Q: What is the target, and where does the binder sit?

A: It is primosomal replication protein N from Betaproteobacteria. The site combines hydrophobic side chains on its strands with neighboring loops and the N-terminus. Every structure and outcome here comes from a structural model: likely, but unverified by measurement.

Q: The target sequence is: MNELVLTGKVLGLDDIRYSPANVPIRNLIIHFEDSSKKNFFKFVEFEINAVMIGDLVKEDLTINETYQFKGFLDRKSKKSNHLIFHIQEYKLRSK

The starting binder is: SYEEEAEKSVEEIAKLAPEKAKELKKLFKKFMKIVKSGELSEKAMKDLKKFLDFLVKELKSSKNADLQIALILLIQASLELIDKIMQ

Here is the predicted structure of the unmutated complex.
Amino acid sequence: MNELVLTGKVLGLDDIRYSPANVPIRNLIIHFEDSSKKNFFKFVEFEINAVMIGDLVKEDLTINETYQFKGFLDRKSKKSNHLIFHIQEYKLRSK
Amino acid sequence: SYEEEAEKSVEEIAKLAPEKAKELKKLFKKFMKIVKSGELSEKAMKDLKKFLDFLVKELKSSKNADLQIALILLIQASLELIDKIMQ
Repeated sequence: MNELVLTGKVLGLDDIRYSPANVPIRNLIIHFEDSSKKNFFKFVEFEINAVMIGDLVKEDLTINETYQFKGFLDRKSKKSNHLIFHIQEYKLRSK
Repeated sequence: SYEEEAEKSVEEIAKLAPEKAKELKKLFKKFMKIVKSGELSEKAMKDLKKFLDFLVKELKSSKNADLQIALILLIQASLELIDKIMQ
């Protein structure tokens, strides 16, 4: 139910780490900014912590590039008040 | 539809932050009037900005993940609705 399509720029990209089951995991920070309406709405921006797990981690991802991300939002853990965006797919969106 | 998603998110935020519900619903009502009319006057742009500013402010000040999720979903739906009327 918390599905999200987010167009944003990669601000930070962690090194790839691995679970005990040898599944690759990569955390990143995405900057959302709505610049599509010129300067009319250049006031909607925020940053979100995100994670990619599995084969998606092996694909190229570049800091300062803009992508459309699809995934879902959830709590980082059941005990956490921090959210994380679980990326399930992405594609390059220049400019 | 993004209208349904926005309405659901507004109700969820109102449940999670009842002290903010009155102002949220007031701003959302004005927002939806503009979306439905498609009229982008100077006043309409100010009202759209007020609504989005309120959401971003609440998002940045929130320490509740469920509230943050609802706010992000509402922001997304709202921007999609604005895109529709600006085309």

How do they meet?

A: The binder's third helix lies against the target loop around Phe43. Its fourth helix covers target Leu4, Leu73 and Leu83, and binder Asp66 forms a salt bridge with target Arg75. Each step is compared with the incumbent, the best design so far.

Q: What does the binder replacement L73A do?

A: Computed binding goes down sharply. Binder Leu73 rests against target Asn2 and Leu73, and with alanine the model finds no reliable arrangement. A methyl group is probably too short to cover that patch.

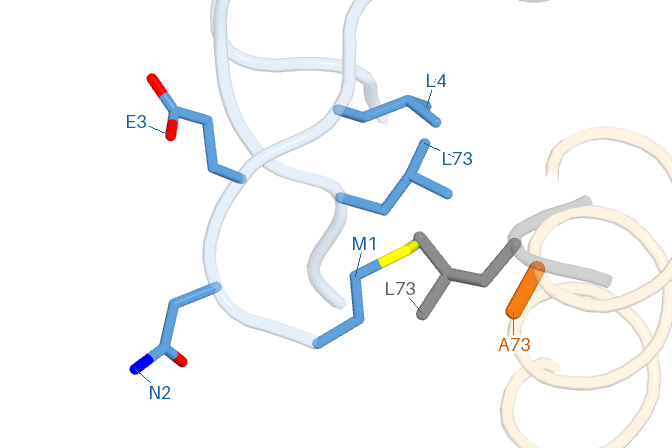
L73A near target Asn2, Leu4 and Leu73, with the old side chain gray, the new one orange and target residues blue. The close-ups each come from a single predicted structure, whose polar contacts are dashed; the text follows the consensus of the predictions, so the two can differ.

Q: And A65V?

A: It is predicted to be tolerated, with no real gain, so the starting design stays. Valine keeps alanine's contacts with target Arg75 and His82 and trades Asn81 for Leu83, apparently an even exchange.

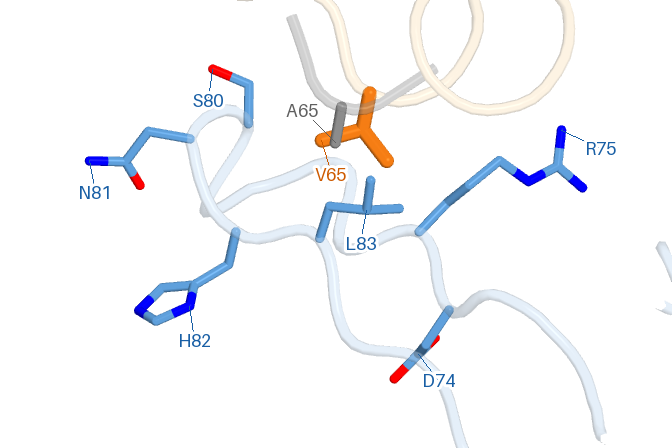
A65V beside target Arg75, Asn81, His82 and Leu83.

Q: What about S9R, in the first helix?

A: The calculation favors it, and it becomes the incumbent. Serine makes no lasting contact, whereas arginine hydrogen-bonds to target Asn2. Its length probably brings this helix within reach.

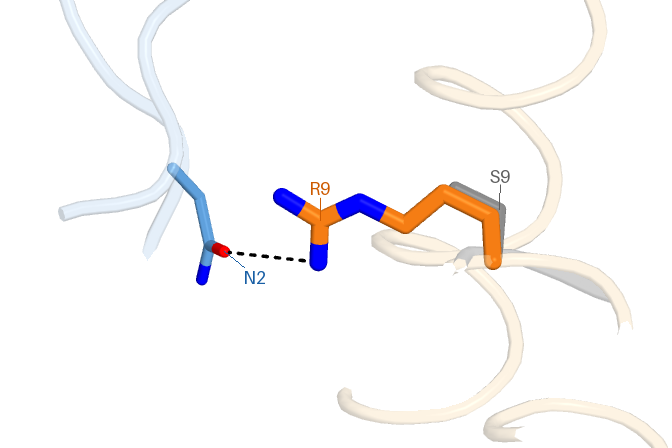
S9R with target Asn2.

Q: How do K63N and I72V fare together?

A: The pair is predicted to bind more tightly and is carried forward. Loop residue 63 only grazes the target either way. Val72 keeps target Leu4 and Leu73 but gives up Phe46 and Leu83, while binder Gln68 gains hydrogen bonds to the backbone of target Asn81 and Leu83. A smaller side chain may let the helix settle, though neither replacement is tested alone.

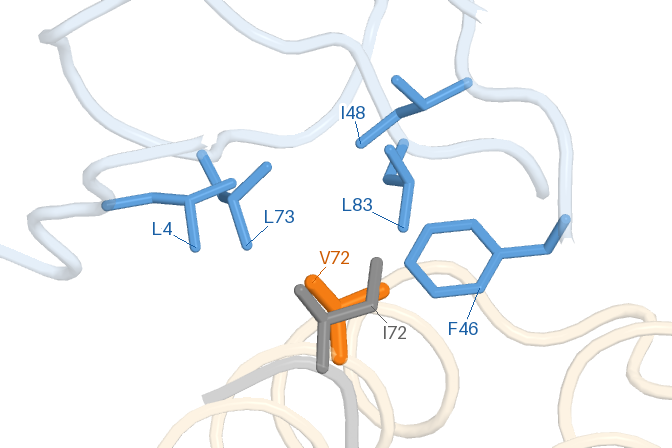
I72V among target Leu4, Phe46, Leu73 and Leu83.

Q: What happens with Q76E?

A: Computed binding goes down. Glutamate still touches target Leu4 but loses glutamine's hydrogen bond to the Val5 backbone. The likely reason is that a carboxylate, unlike an amide, cannot donate one.

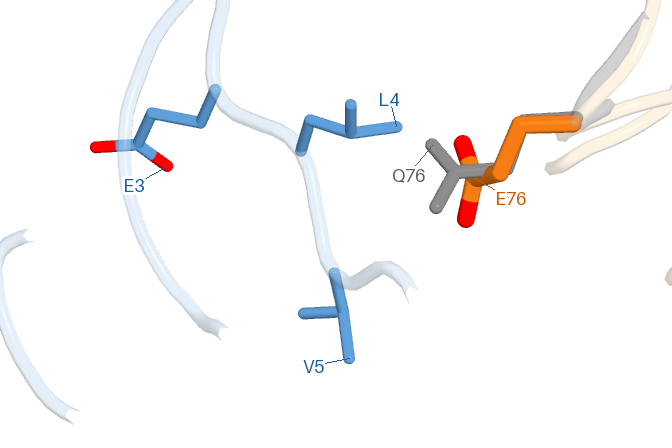
Q76E beside target Glu3, Leu4 and Val5.

Q: And R9E with I75F?

A: This step is predicted to be very damaging. In the incumbent, Arg9 only brushes target Asn2, and Ile75 lies against target Val44 and Phe46. The variant has no dependable placement, so charge reversal and crowding by the ring both remain possible causes.

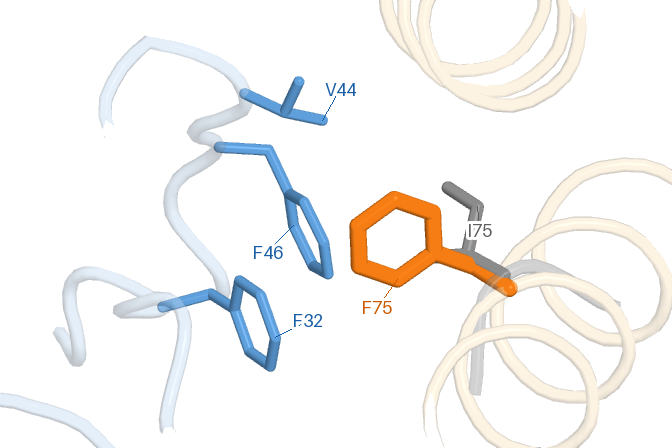
I75F near target Phe32, Val44 and Phe46.

Q: What about N63Y with Q68L?

A: The calculation strongly disfavors them. Tyr63 gains a backbone hydrogen bond to target Asn81, but Leu68, though still touching target Leu83, cannot make glutamine's hydrogen bonds. Binder Ala65 also loses its backbone bond to Asn81 and its contact with His82. Losing this polar network plausibly explains the drop.

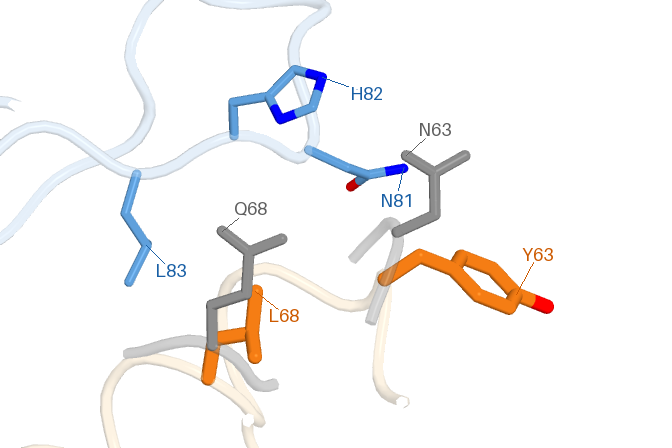
Q68L and N63Y by target Asn81, His82 and Leu83.

Q: How about Q68M with L73V?

A: Computed binding falls steeply, and no trustworthy complex emerges. Methionine lacks the amide that bonds to the target backbone, and valine has less reach toward target Asn2 and Leu73. Either could be responsible.

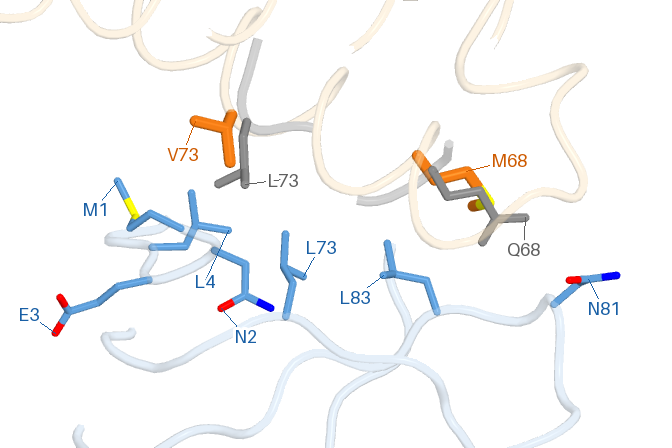
Q68M and L73V near target Asn2, Leu73, Asn81 and Leu83.

Q: What does S41D do?

A: Computed binding is essentially unchanged, and the incumbent stays. Neither side chain at this binder loop position engages the target steadily.

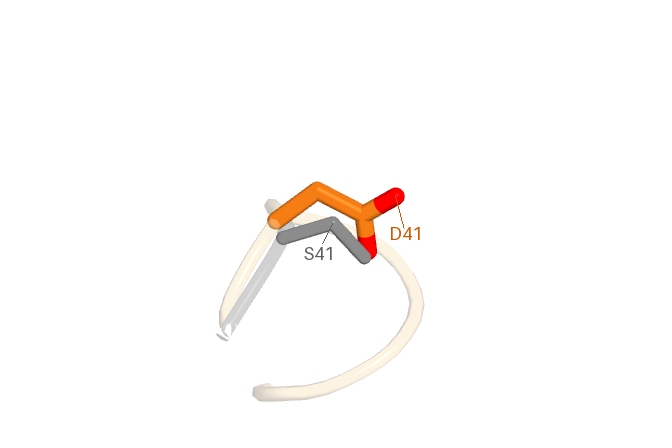
S41D, with no target residue near enough to draw.

Q: And L48K, N63Y and I69L together?

A: They are predicted to bind far more weakly, with no reliable binding geometry. In the incumbent, Leu48 has no stable target contact and Asn63 very little, while Ile69 nestles among target Asn2, Leu73, Asp74 and Leu83. Leucine's different branching may fit poorly there, but the effects cannot be separated.

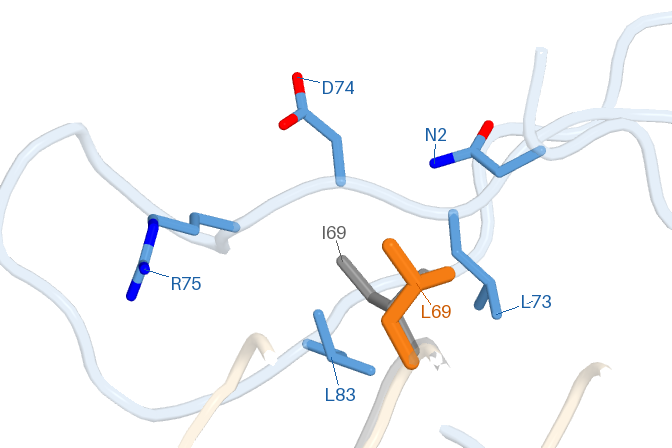
I69L among target Asn2, Leu73, Asp74 and Leu83.

Q: What comes of L52F, L67V and L74A?

A: The combination is predicted to be advantageous and becomes the incumbent. Phe52 meets target Phe43 and Val44 just as leucine does, perhaps covering them more fully. Binder positions 67 and 74 have no lasting target contact before or after, so the contacts do not reveal which replacement helps.

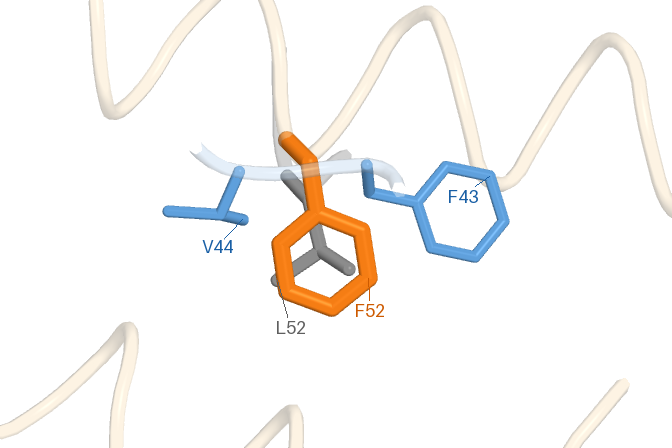
L52F against target Phe43 and Val44.

Q: How do F52I, Q68N and L73V fare?

A: The calculation disfavors them heavily and yields no convincing complex. All shorten a contacting side chain: Phe52 on target Phe43 and Val44, Gln68 at the Asn81 and Leu83 backbone, and Leu73 on target Asn2 and Leu73. Lost reach is a plausible shared cause.

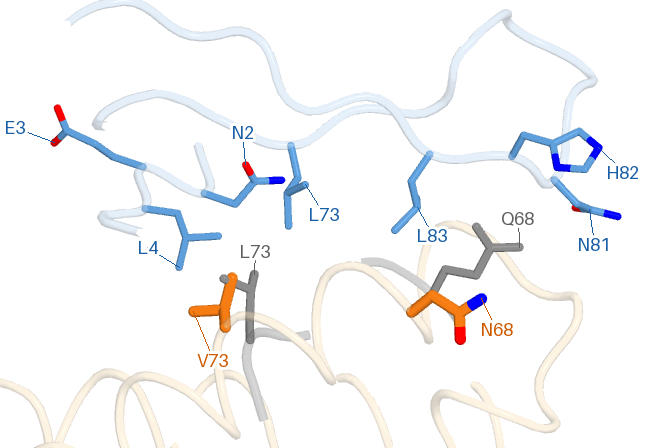
L73V and Q68N near target Asn2, Leu73, Asn81 and Leu83.

Q: What about L73S alone?

A: Computed binding drops a long way. Serine leaves target Asn2 and scarcely reaches target Leu73, and binder Arg9 loses the incumbent's hydrogen bond to the target Met1 backbone. As with alanine, missing hydrophobic bulk seems the problem.

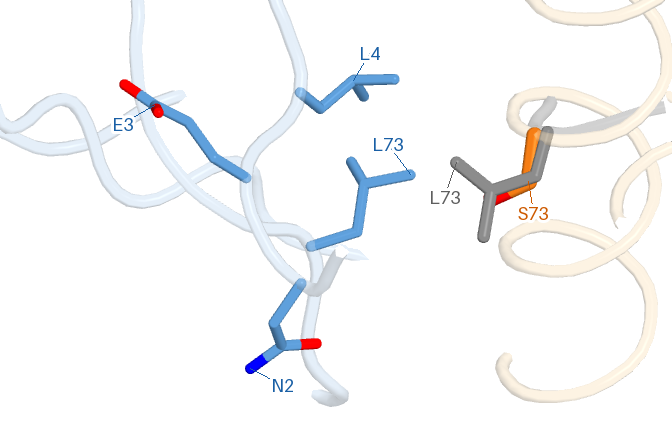
L73S near target Asn2, Leu4 and Leu73.

Q: And L71A with I82V?

A: They are predicted to be tolerated without benefit, so neither is kept. Binder position 71 has no steady target contact either way. Val82 gains a contact with target Phe41 while Arg9 loses its bond to Met1, changes that may cancel.

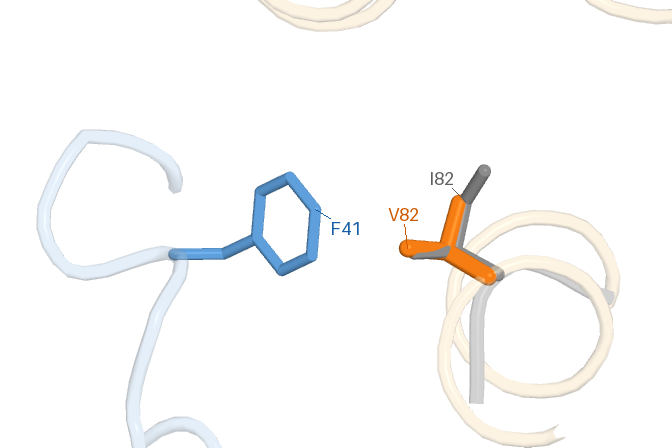
I82V beside target Phe41.

Q: What happens with R9Q, L48M and F52L?

A: This variant is predicted to bind much more weakly. Met48 and Leu52 keep their predecessors' contacts around target Phe43, but Gln9 loses arginine's hydrogen bonds to target Met1 and Asn2. That loss may matter, as may the missing ring at 52.

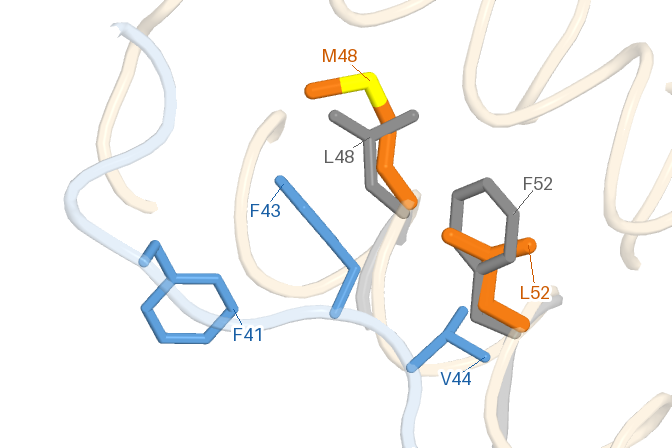
F52L and L48M near target Phe41, Phe43 and Val44.

Q: How about F52D with A65H?

A: The pair is predicted to be severely damaging. Asp52 leaves target Phe43 and puts a charge against Val44. His65 hydrogen-bonds to the backbone of target Asp74 and Arg75 but abandons Asn81 and His82. The binder also loses the Asp66 salt bridge and Arg9's bond to Asn2, so the new contacts seem poor compensation.

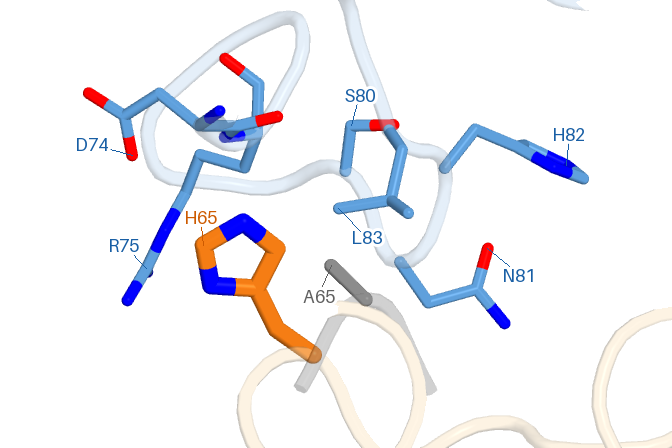
A65H near target Asp74, Arg75, Asn81 and His82.

Q: And Q68W?

A: Computed binding goes down greatly. Tryptophan reaches target Ile48, Leu73 and Leu83, but glutamine's hydrogen bonds vanish and the binder shifts, breaking the bonds from Arg9 and Ala65 too. Extra hydrophobic surface apparently cannot substitute for a well-placed amide.

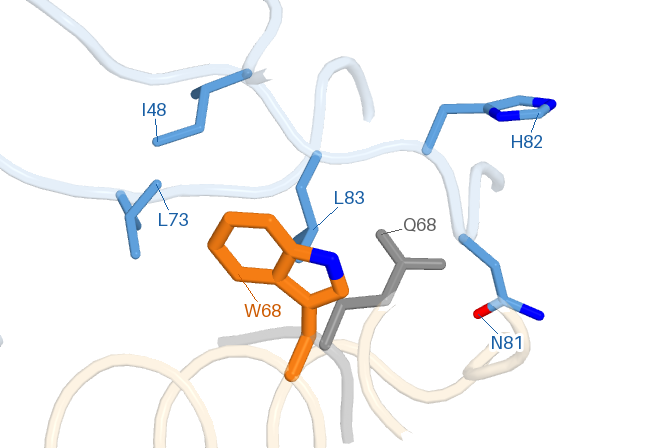
Q68W among target Ile48, Leu73, Asn81 and Leu83.

Q: Which design comes out best overall?

A: The one carrying S9R, L52F, K63N, L67V, I72V and L74A, which is predicted to bind far more tightly than the start, with a confidently modelled interface.

Its sequence is: SYEEEAEKRVEEIAKLAPEKAKELKKLFKKFMKIVKSGELSEKAMKDLKKFFDFLVKELKSSNNADVQIALVLAIQASLELIDKIMQ

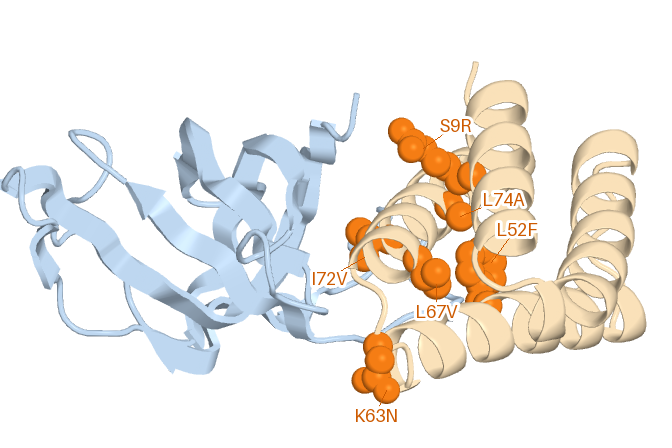
The final complex, with the target pale blue, the binder pale orange and side chains changed from the start as orange spheres.

Q: What does this target want from a binder?

A: The predictions favor a fitted hydrophobic face with precise polar contacts around it. On the binder, that means leucine at 73 against target Asn2 and Leu73, glutamine at 68 and 76 for the target backbone, and arginine at 9 for the N-terminus. Phe52 on target Phe43 and Val44, compact Val72, and the original Ile69 and Ile75 fit too, although their evidence comes from combined replacements. Position 65 accepts alanine or valine.

The predictions argue against shrinking binder Leu73, making 68 hydrophobic or putting an acid at 76. Less certainly, they disfavor an acid at 9 or 52 and rings at 65 or 75.